Side-chain requirements of a minibinder against a Streptomyces acyl carrier protein

The site on this Streptomyces acyl carrier protein mixes acidic side chains with exposed nonpolar ones on a largely helical surface. A binder must cover such a surface while offsetting the cost of taking water away from charged groups. All structures and binding effects described here are computed predictions, not measurements.

Target sequence: MTDTADRTAPVTAEDIRDWLADRVAFYLEVSADSIPPDVKFVEMGLDSVYAMTMCGDIEDRFELEVEPTIAWDHPTVAALTAHLHDVLGRR

Starting binder sequence: NIVKVLRKKVKALAKLLAKAPDGDPEDLRDLFIELMNAARKIVREIKKYMEKKAKGGLSEEEIKELEEIKEVLKEIFYELLEIRDKLKQ

A model of the two together, with the target as the first chain:
């Protein structure tokens, strides 16, 4: 049995997680493999200017509007991934 | 300049919240979001300059100005996040 649905658009939680880890790693100038998913962004050294830049990256990548506080309301890769996955599933 | 104006507005909001904790929180929350969005717009503008700096495209004077703006923005975000926490409870 073949799957007849077009799968090109669905964004999985793992895709979101990996993308966010890459963004954080880019700003921190480290390997994405070193980004712990359950550590707060501020504890990794991501300053607030970069966190707000990442909010814009999220809006651009997923074509959605997010609250400007999103990276502080969901302050880890894991928490932000879960939130974005939920938001994208409801659109 | 626009960053210093934003800092003054954020401090004014903090004072309003301290004086009238039982006031109309919906109005204060709307103002908070407006100020956060203003800060986001400023960050989008300086992102262009941060990218130019990485390529060696900024003069020493431009680098100093960029770093001063980044320091003021960090102060603004610190204050805004304290306001957010107070507006939640």
């Amino acid at each position: 049995m073949t799957d007849t649905a077009d799968r090109t658009a669905p964004v999985t939680a793992e895709d979101i997680r990996d993308w966010l880890a890459d963004r954080v790693a880019f700003y921190l100038e480290v390997s994405a493999d070193s980004i712990p998913p359950d550590v707060k962004f501020v504890e990794m050294g991501l300053d607030s200017v970069y966190a707000m830049t990442m909010c814009g990256d999220i809006e651009d990548r997923f074509e959605l509007e997010v609250e400007p506080t999103i990276a502080w309301d969901h302050p880890t890769v894991a928490a932000l991934t879960a939130h974005l996955h939920d938001v994208l599933g409801r659109r | 300049n626009i960053v210093k104006v934003l800092r003054k507005k954020v401090k004014a909001l903090a004072k309003l919240l301290a004086k009238a904790p039982d006031g109309d929180p919906e109005d204060l929350r709307d103002l908070f979001i407006e100020l956060m969005n203003a800060a986001r717009k400023i960050v989008r503008e300086i992102k262009k300059y941060m990218e130019k700096k990485a390529k060696g495209g900024l003069s020493e004077e431009e680098i100093k100005e960029l770093e001063e703006i980044k320091e003021v923005l960090k102060e603004i975000f610190y204050e805004l996040l304290e306001i957010r926490d107070k507006l939640k409870q």

The 89-residue binder meets the target through helices 2 and 3. Each candidate derives from, and is compared with, the best design so far, called the template. Mutated positions always belong to the binder, and the residues they contact to the target.

1. K to R at position 47 is paired with A to M at position 54, both in helix 2. K47 lies against target T53 and forms a salt bridge with D57; A54 has no stable partner. With these mutations, predicted affinity stays about where it was, and the template is kept. R47 also reaches target D60, without evident benefit, while M54 remains unengaged.

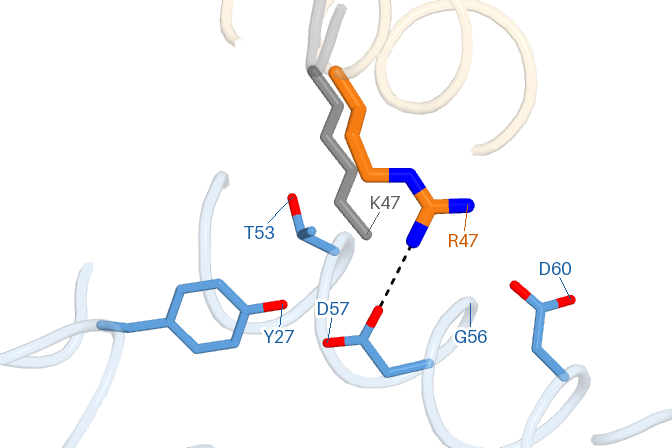
K to R at position 47, with the old side chain gray, the new one orange, and target T53, D57 and D60 blue. These views use one predicted model apiece and draw its polar contacts as dashes; the description keeps to bonds found in a majority of the models.

2. This candidate combines F to D at position 32, R to K at 40, K to R at 47 and, in helix 3, K to H at 70. F32 touches target T69, R40 engages M52, E59, P68 and the V66 backbone, K47 meets T53 and D57, and K70 grazes V49. Once these mutations are made, the binder is predicted to bind far more tightly, and becomes the template. In a shifted pose, R47 bridges target D57 and D60, and H70 hydrogen-bonds to D47 while resting on V49 and Y50. Binder M50 gains target F26 and Y27, and binder K53 pairs with E29. These gains plausibly outweigh the contacts lost at positions 32 and 40, but no single mutation can be credited.

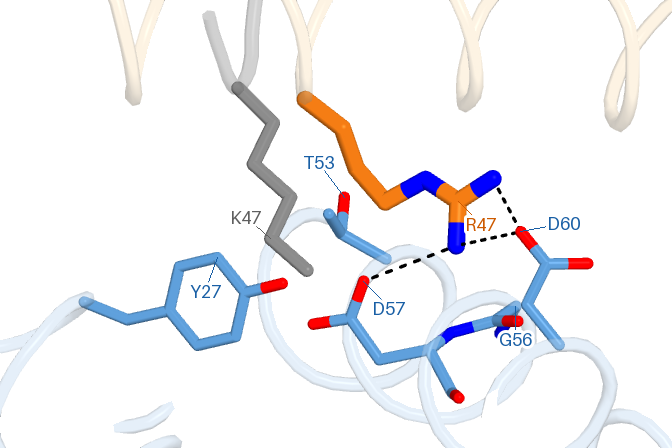
K to R at position 47 near target D57 and D60, with the old binder superposed on the new pose.

3. L to I at position 81 alters a helix 3 residue touching target M52, P68, T69 and W72. Once it is introduced, the modelled interaction persists essentially unaltered, and the template stands. I81 loses only P68, suggesting that either aliphatic isomer suits this patch.

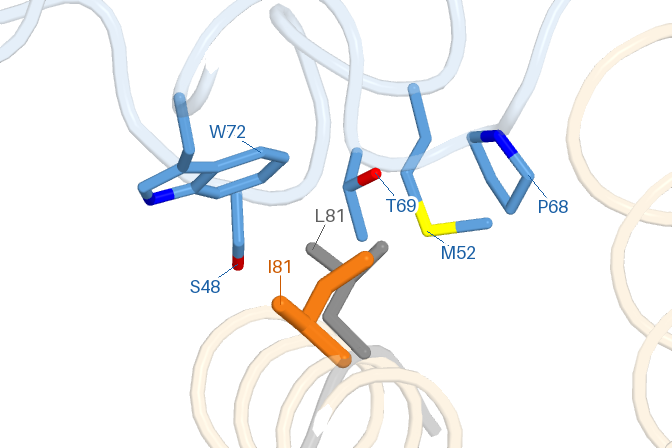
L to I at position 81, with target M52, P68, T69 and W72.

4. Two changes are made: I to L at position 46, which skims target V49 and T53, and A to K at position 54, which now touches F26. The predicted outcome for binding is no appreciable change, so neither is kept. Both new residues retain the old contacts, consistent with tolerant positions.

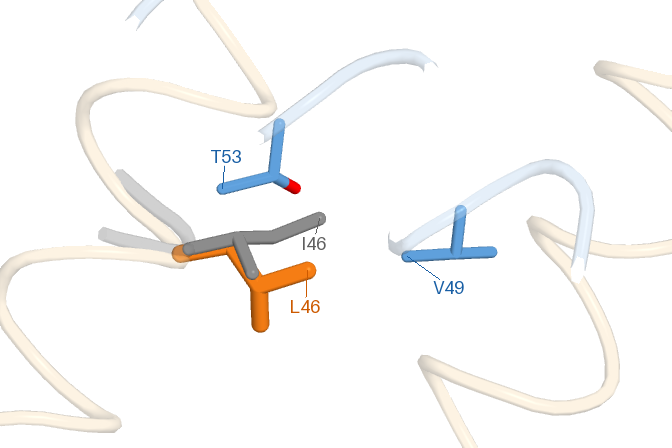
I to L at position 46, with target V49 and T53.

5. D to Y at position 32, G to E at loop position 57 and I to L at position 63 in helix 3 replace residues without lasting target contacts. With these mutations, predicted affinity rises, and all are carried forward. Y32 only brushes target T69, and the other two remain unengaged. Elsewhere, binder K40, I46 and R47 gain packing against target P68, T53 and G56, respectively, while other contacts lapse. The cause is unclear and may be indirect.

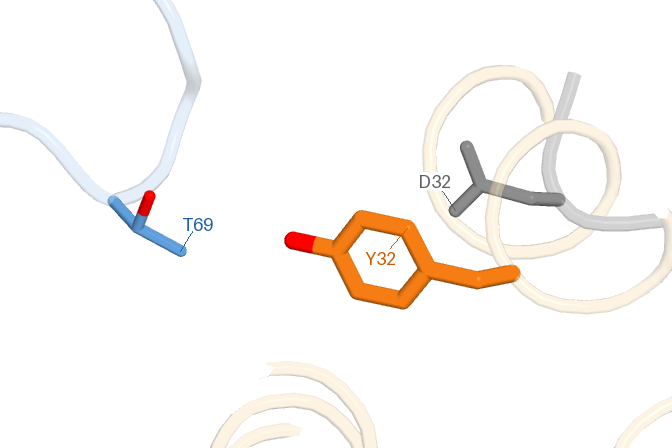
D to Y at position 32, with target T69.

6. R to M at position 47 accompanies K to L at 74 and Y to L at 78. R47 bridges target D57 and D60; in helix 3, K74 contacts target D47 and S48, and Y78 rests on S48. This variant is predicted to bind far more loosely and is discarded. M47 and L74 still touch the target, but L78 disengages and the position 47 salt bridges vanish. Removing positive charge beside carboxylates probably contributes.

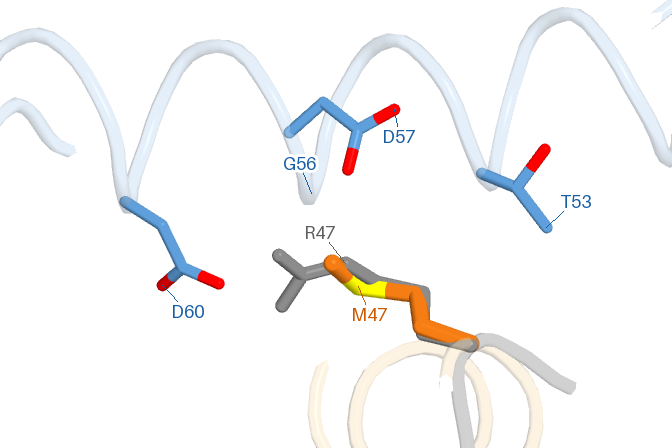
R to M at position 47, with target T53, G56, D57 and D60.

7. K to P at position 40 is combined with R to T at position 84 in helix 3. K40 pairs with target E59 and touches P68; R84 hydrogen-bonds to T69 and pairs with D73. Once these mutations are introduced, the computed interaction weakens, and the template stands. P40 has no stable partner, and T84 merely lies against T69. Lost salt bridges are a likely cause, and proline may also strain helix 2.

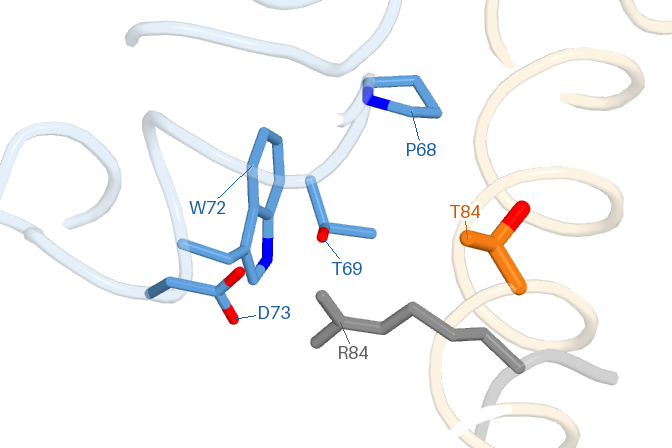
R to T at position 84, with target T69, W72 and D73.

8. One change is made: I to V at position 46, which sits against target T53. The expected outcome for binding is little or no change, and I46 stays. V46 touches both V49 and T53, so a smaller aliphatic group apparently suffices.

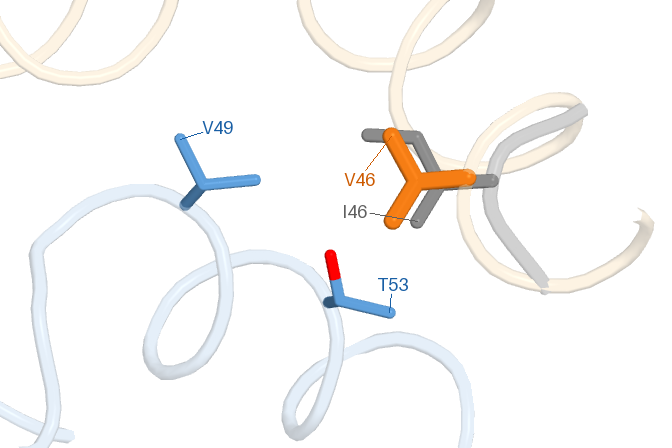
I to V at position 46, with target V49 and T53.

9. L to I at position 81 recurs in the current template, where L81 contacts target M52, T69 and W72. With this mutation, predicted affinity rises, and I81 is kept. Its partners are unchanged, so the contacts do not explain the gain. Because the same mutation is neutral in candidate 3, its effect may depend on the surrounding sequence.

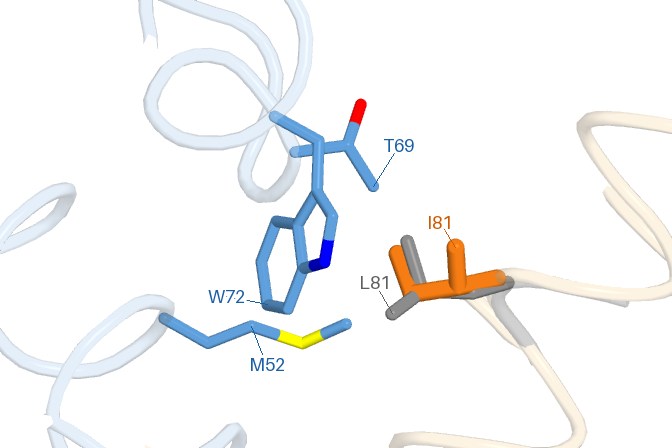
L to I at position 81, with target M52, T69 and W72.

10. Y to M at position 32 comes with H to F at 70 and L to F at 73, in helix 3. Y32 grazes target T69, H70 engages D47, V49 and Y50, and L73 touches V49. Once so mutated, the binder is predicted to bind far more loosely, and the template is retained. The pose moves: M32 is unengaged, F70 keeps only V49, and F73 meets M52. Phenylalanine cannot reproduce the histidine hydrogen bond to target D47, and added bulk may displace the helix.

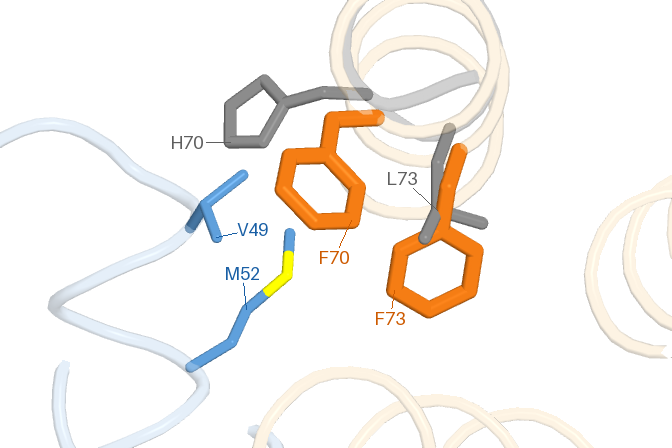
H to F at position 70 and L to F at 73 near target V49 and M52, with the old binder superposed on the new pose.

11. R to L at position 47 and K to L at position 74 replace the partner of target D57 and D60 and a neighbour of target D47 and S48. Once they are introduced, the modelled interaction weakens, and neither is kept. Both leucines contact the target but cannot pair with its acids. Binder R44 gains salt bridges to E59 and D60, perhaps compensating in part.

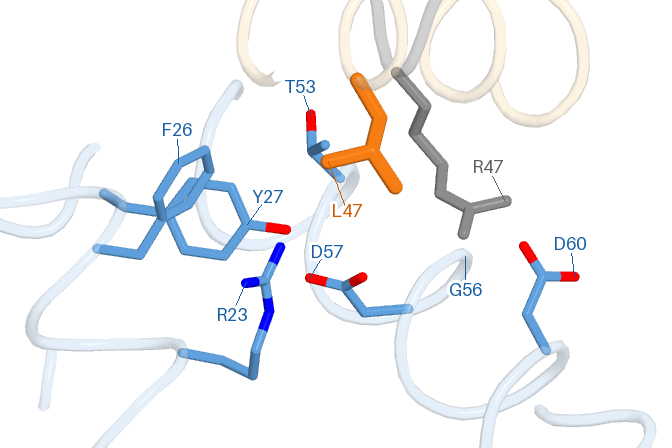
R to L at position 47, with target T53, D57 and D60.

12. The changes are I to V at position 46, against target T53, and L to K at position 73, against V49. The predicted outcome for binding is a large decline, leaving the template in place. The binder cannot be placed reliably, so its contacts are unknown. Since V46 alone is tolerated in candidate 8, the likelier cause is lysine's charge beside nonpolar target V49.

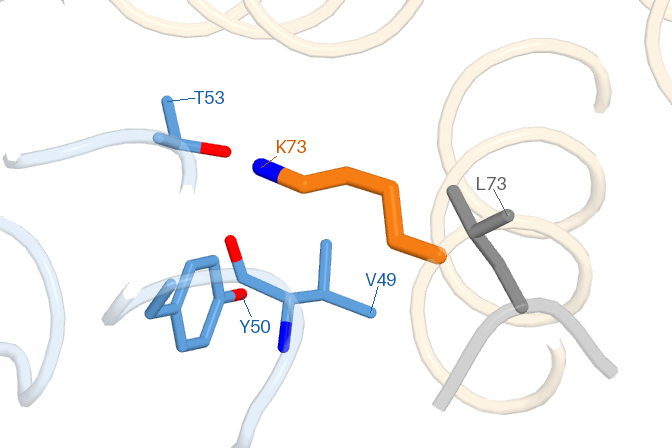
L to K at position 73 near target V49, Y50 and T53, with the variant superposed on the template's pose.

13. This candidate carries K to L at position 40, R to H at 47, F to L at 77 and R to Y at 84. K40 touches target P68, R47 bridges D57 and D60, F77 in helix 3 covers S48, V49 and M52, and R84 engages T69 and D73. With these mutations, predicted affinity falls sharply, and none is kept. No dependable pose emerges. Reduced positive charge and lost aromatic packing may both matter, but cannot be separated.

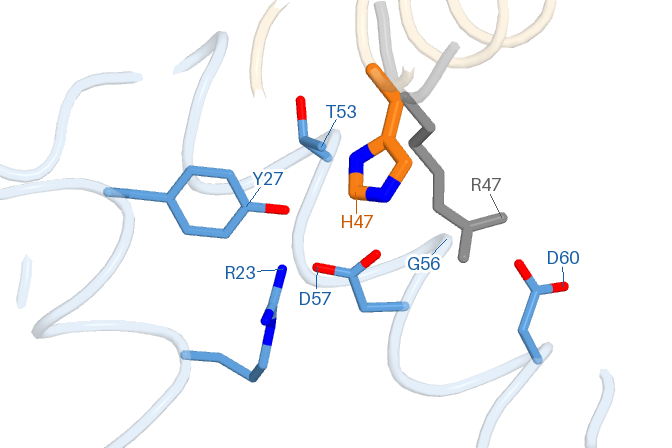
R to H at position 47, with target T53, D57 and D60.

14. K to R at position 40 and Y to D at position 78 replace residues resting on target P68 and S48, respectively. Once both are in place, the binder is predicted to bind more tightly, and becomes the template. R40 keeps P68 and pairs with E59, D78 hydrogen-bonds to S48, and binder M36 gains target M52. Arginine's longer reach and aspartate's ability to accept a hydrogen bond could each contribute.

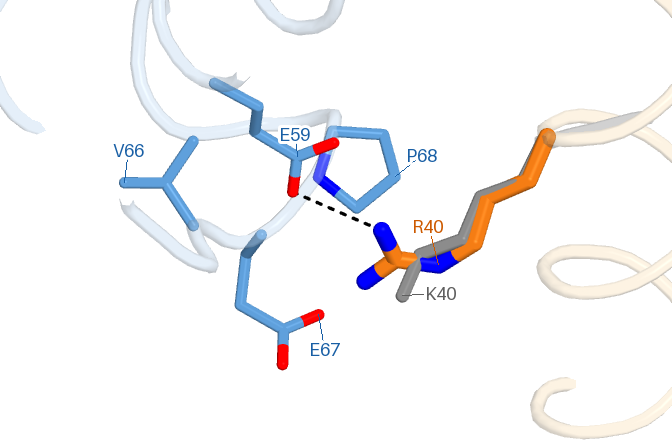
K to R at position 40, with target E59, V66 and P68.

15. R to F at position 47, K to I at 74 and D to P at 78 are combined. R47 bridges target D57 and D60, K74 lies against D47 and V49, and D78 bonds to S48. Once these mutations are introduced, the computed interaction weakens greatly, and the template stands. The pose is too uncertain to assign contacts; lost charge pairing and a proline within helix 3 are plausible causes.

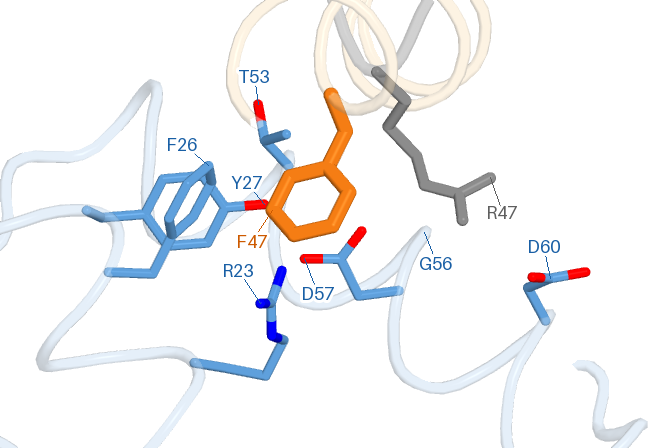
R to F at position 47 near target D57 and D60, with the variant superposed on the template's pose.

16. The changes are R to L at position 40, R to E at 47 and R to E at 84. R40 pairs with target E59, R47 with D57 and D60, and R84 with D73. The predicted outcome for binding is a large decline, and the candidate is discarded. L40, E47 and E84 touch target M52, T53 and T69, respectively, but form no salt bridges. E47 also lies close to target D57, probably adding repulsion.

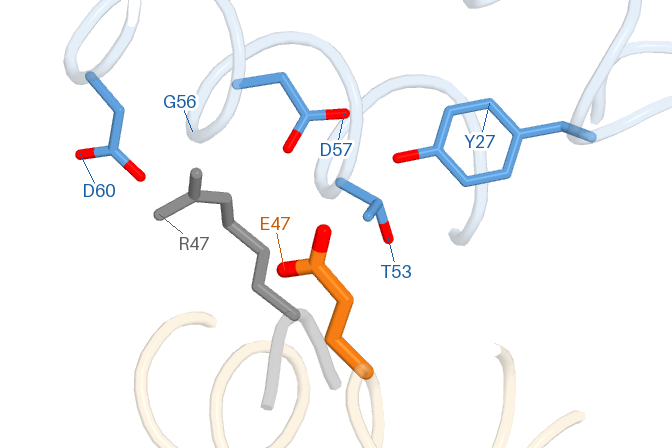
R to E at position 47, with target T53, D57 and D60.

The best design overall is candidate 14, predicted to bind far better than the starting binder through a confidently modelled interface. It carries Y32, R47, E57, L63, H70, D78 and I81, with the original R40 restored.

Final binder sequence: NIVKVLRKKVKALAKLLAKAPDGDPEDLRDLYIELMNAARKIVREIRKYMEKKAKGELSEEELKELEEIHEVLKEIFDELIEIRDKLKQ

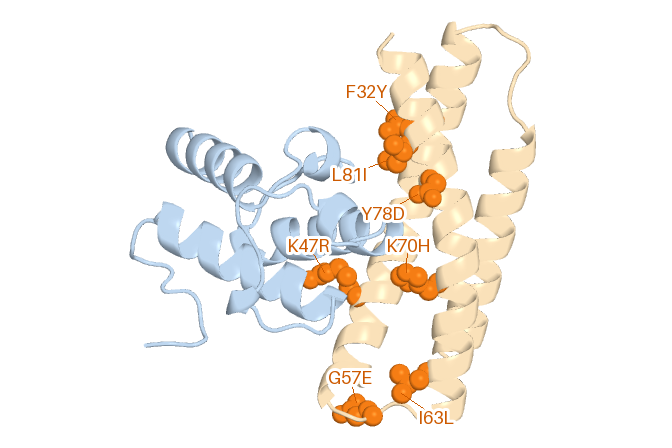
The final complex, with the target pale blue, the binder pale orange and side chains that differ from the start as orange spheres.

The predictions favor a nonpolar centre bordered by positive charge. Binder M36, V43, F77 and I81 gather around target M52, with F77 extending to V49 and I81 to W72, while binder M50 covers target F26 and Y27. Position 46 accepts I, L or V. Around this centre, the favored design has arginine at position 47 for target D57 and D60, at 40 for E59 and at 84 for D73, with binder K53 and K88 pairing with E29 and D73. Hydrogen-bonding side chains at positions 70 and 78 meet target D47 and S48; binder D78 suggests that an acid is acceptable where it has a donor.

The predictions disfavor nonpolar or acidic residues at position 47, loss of positive charge at 40, 74 and 84, lysine at 73, paired phenylalanines at 70 and 73, and proline within the contacting helices. Most of these preferences come from combined mutations, so the overall pattern is better supported than any single assignment.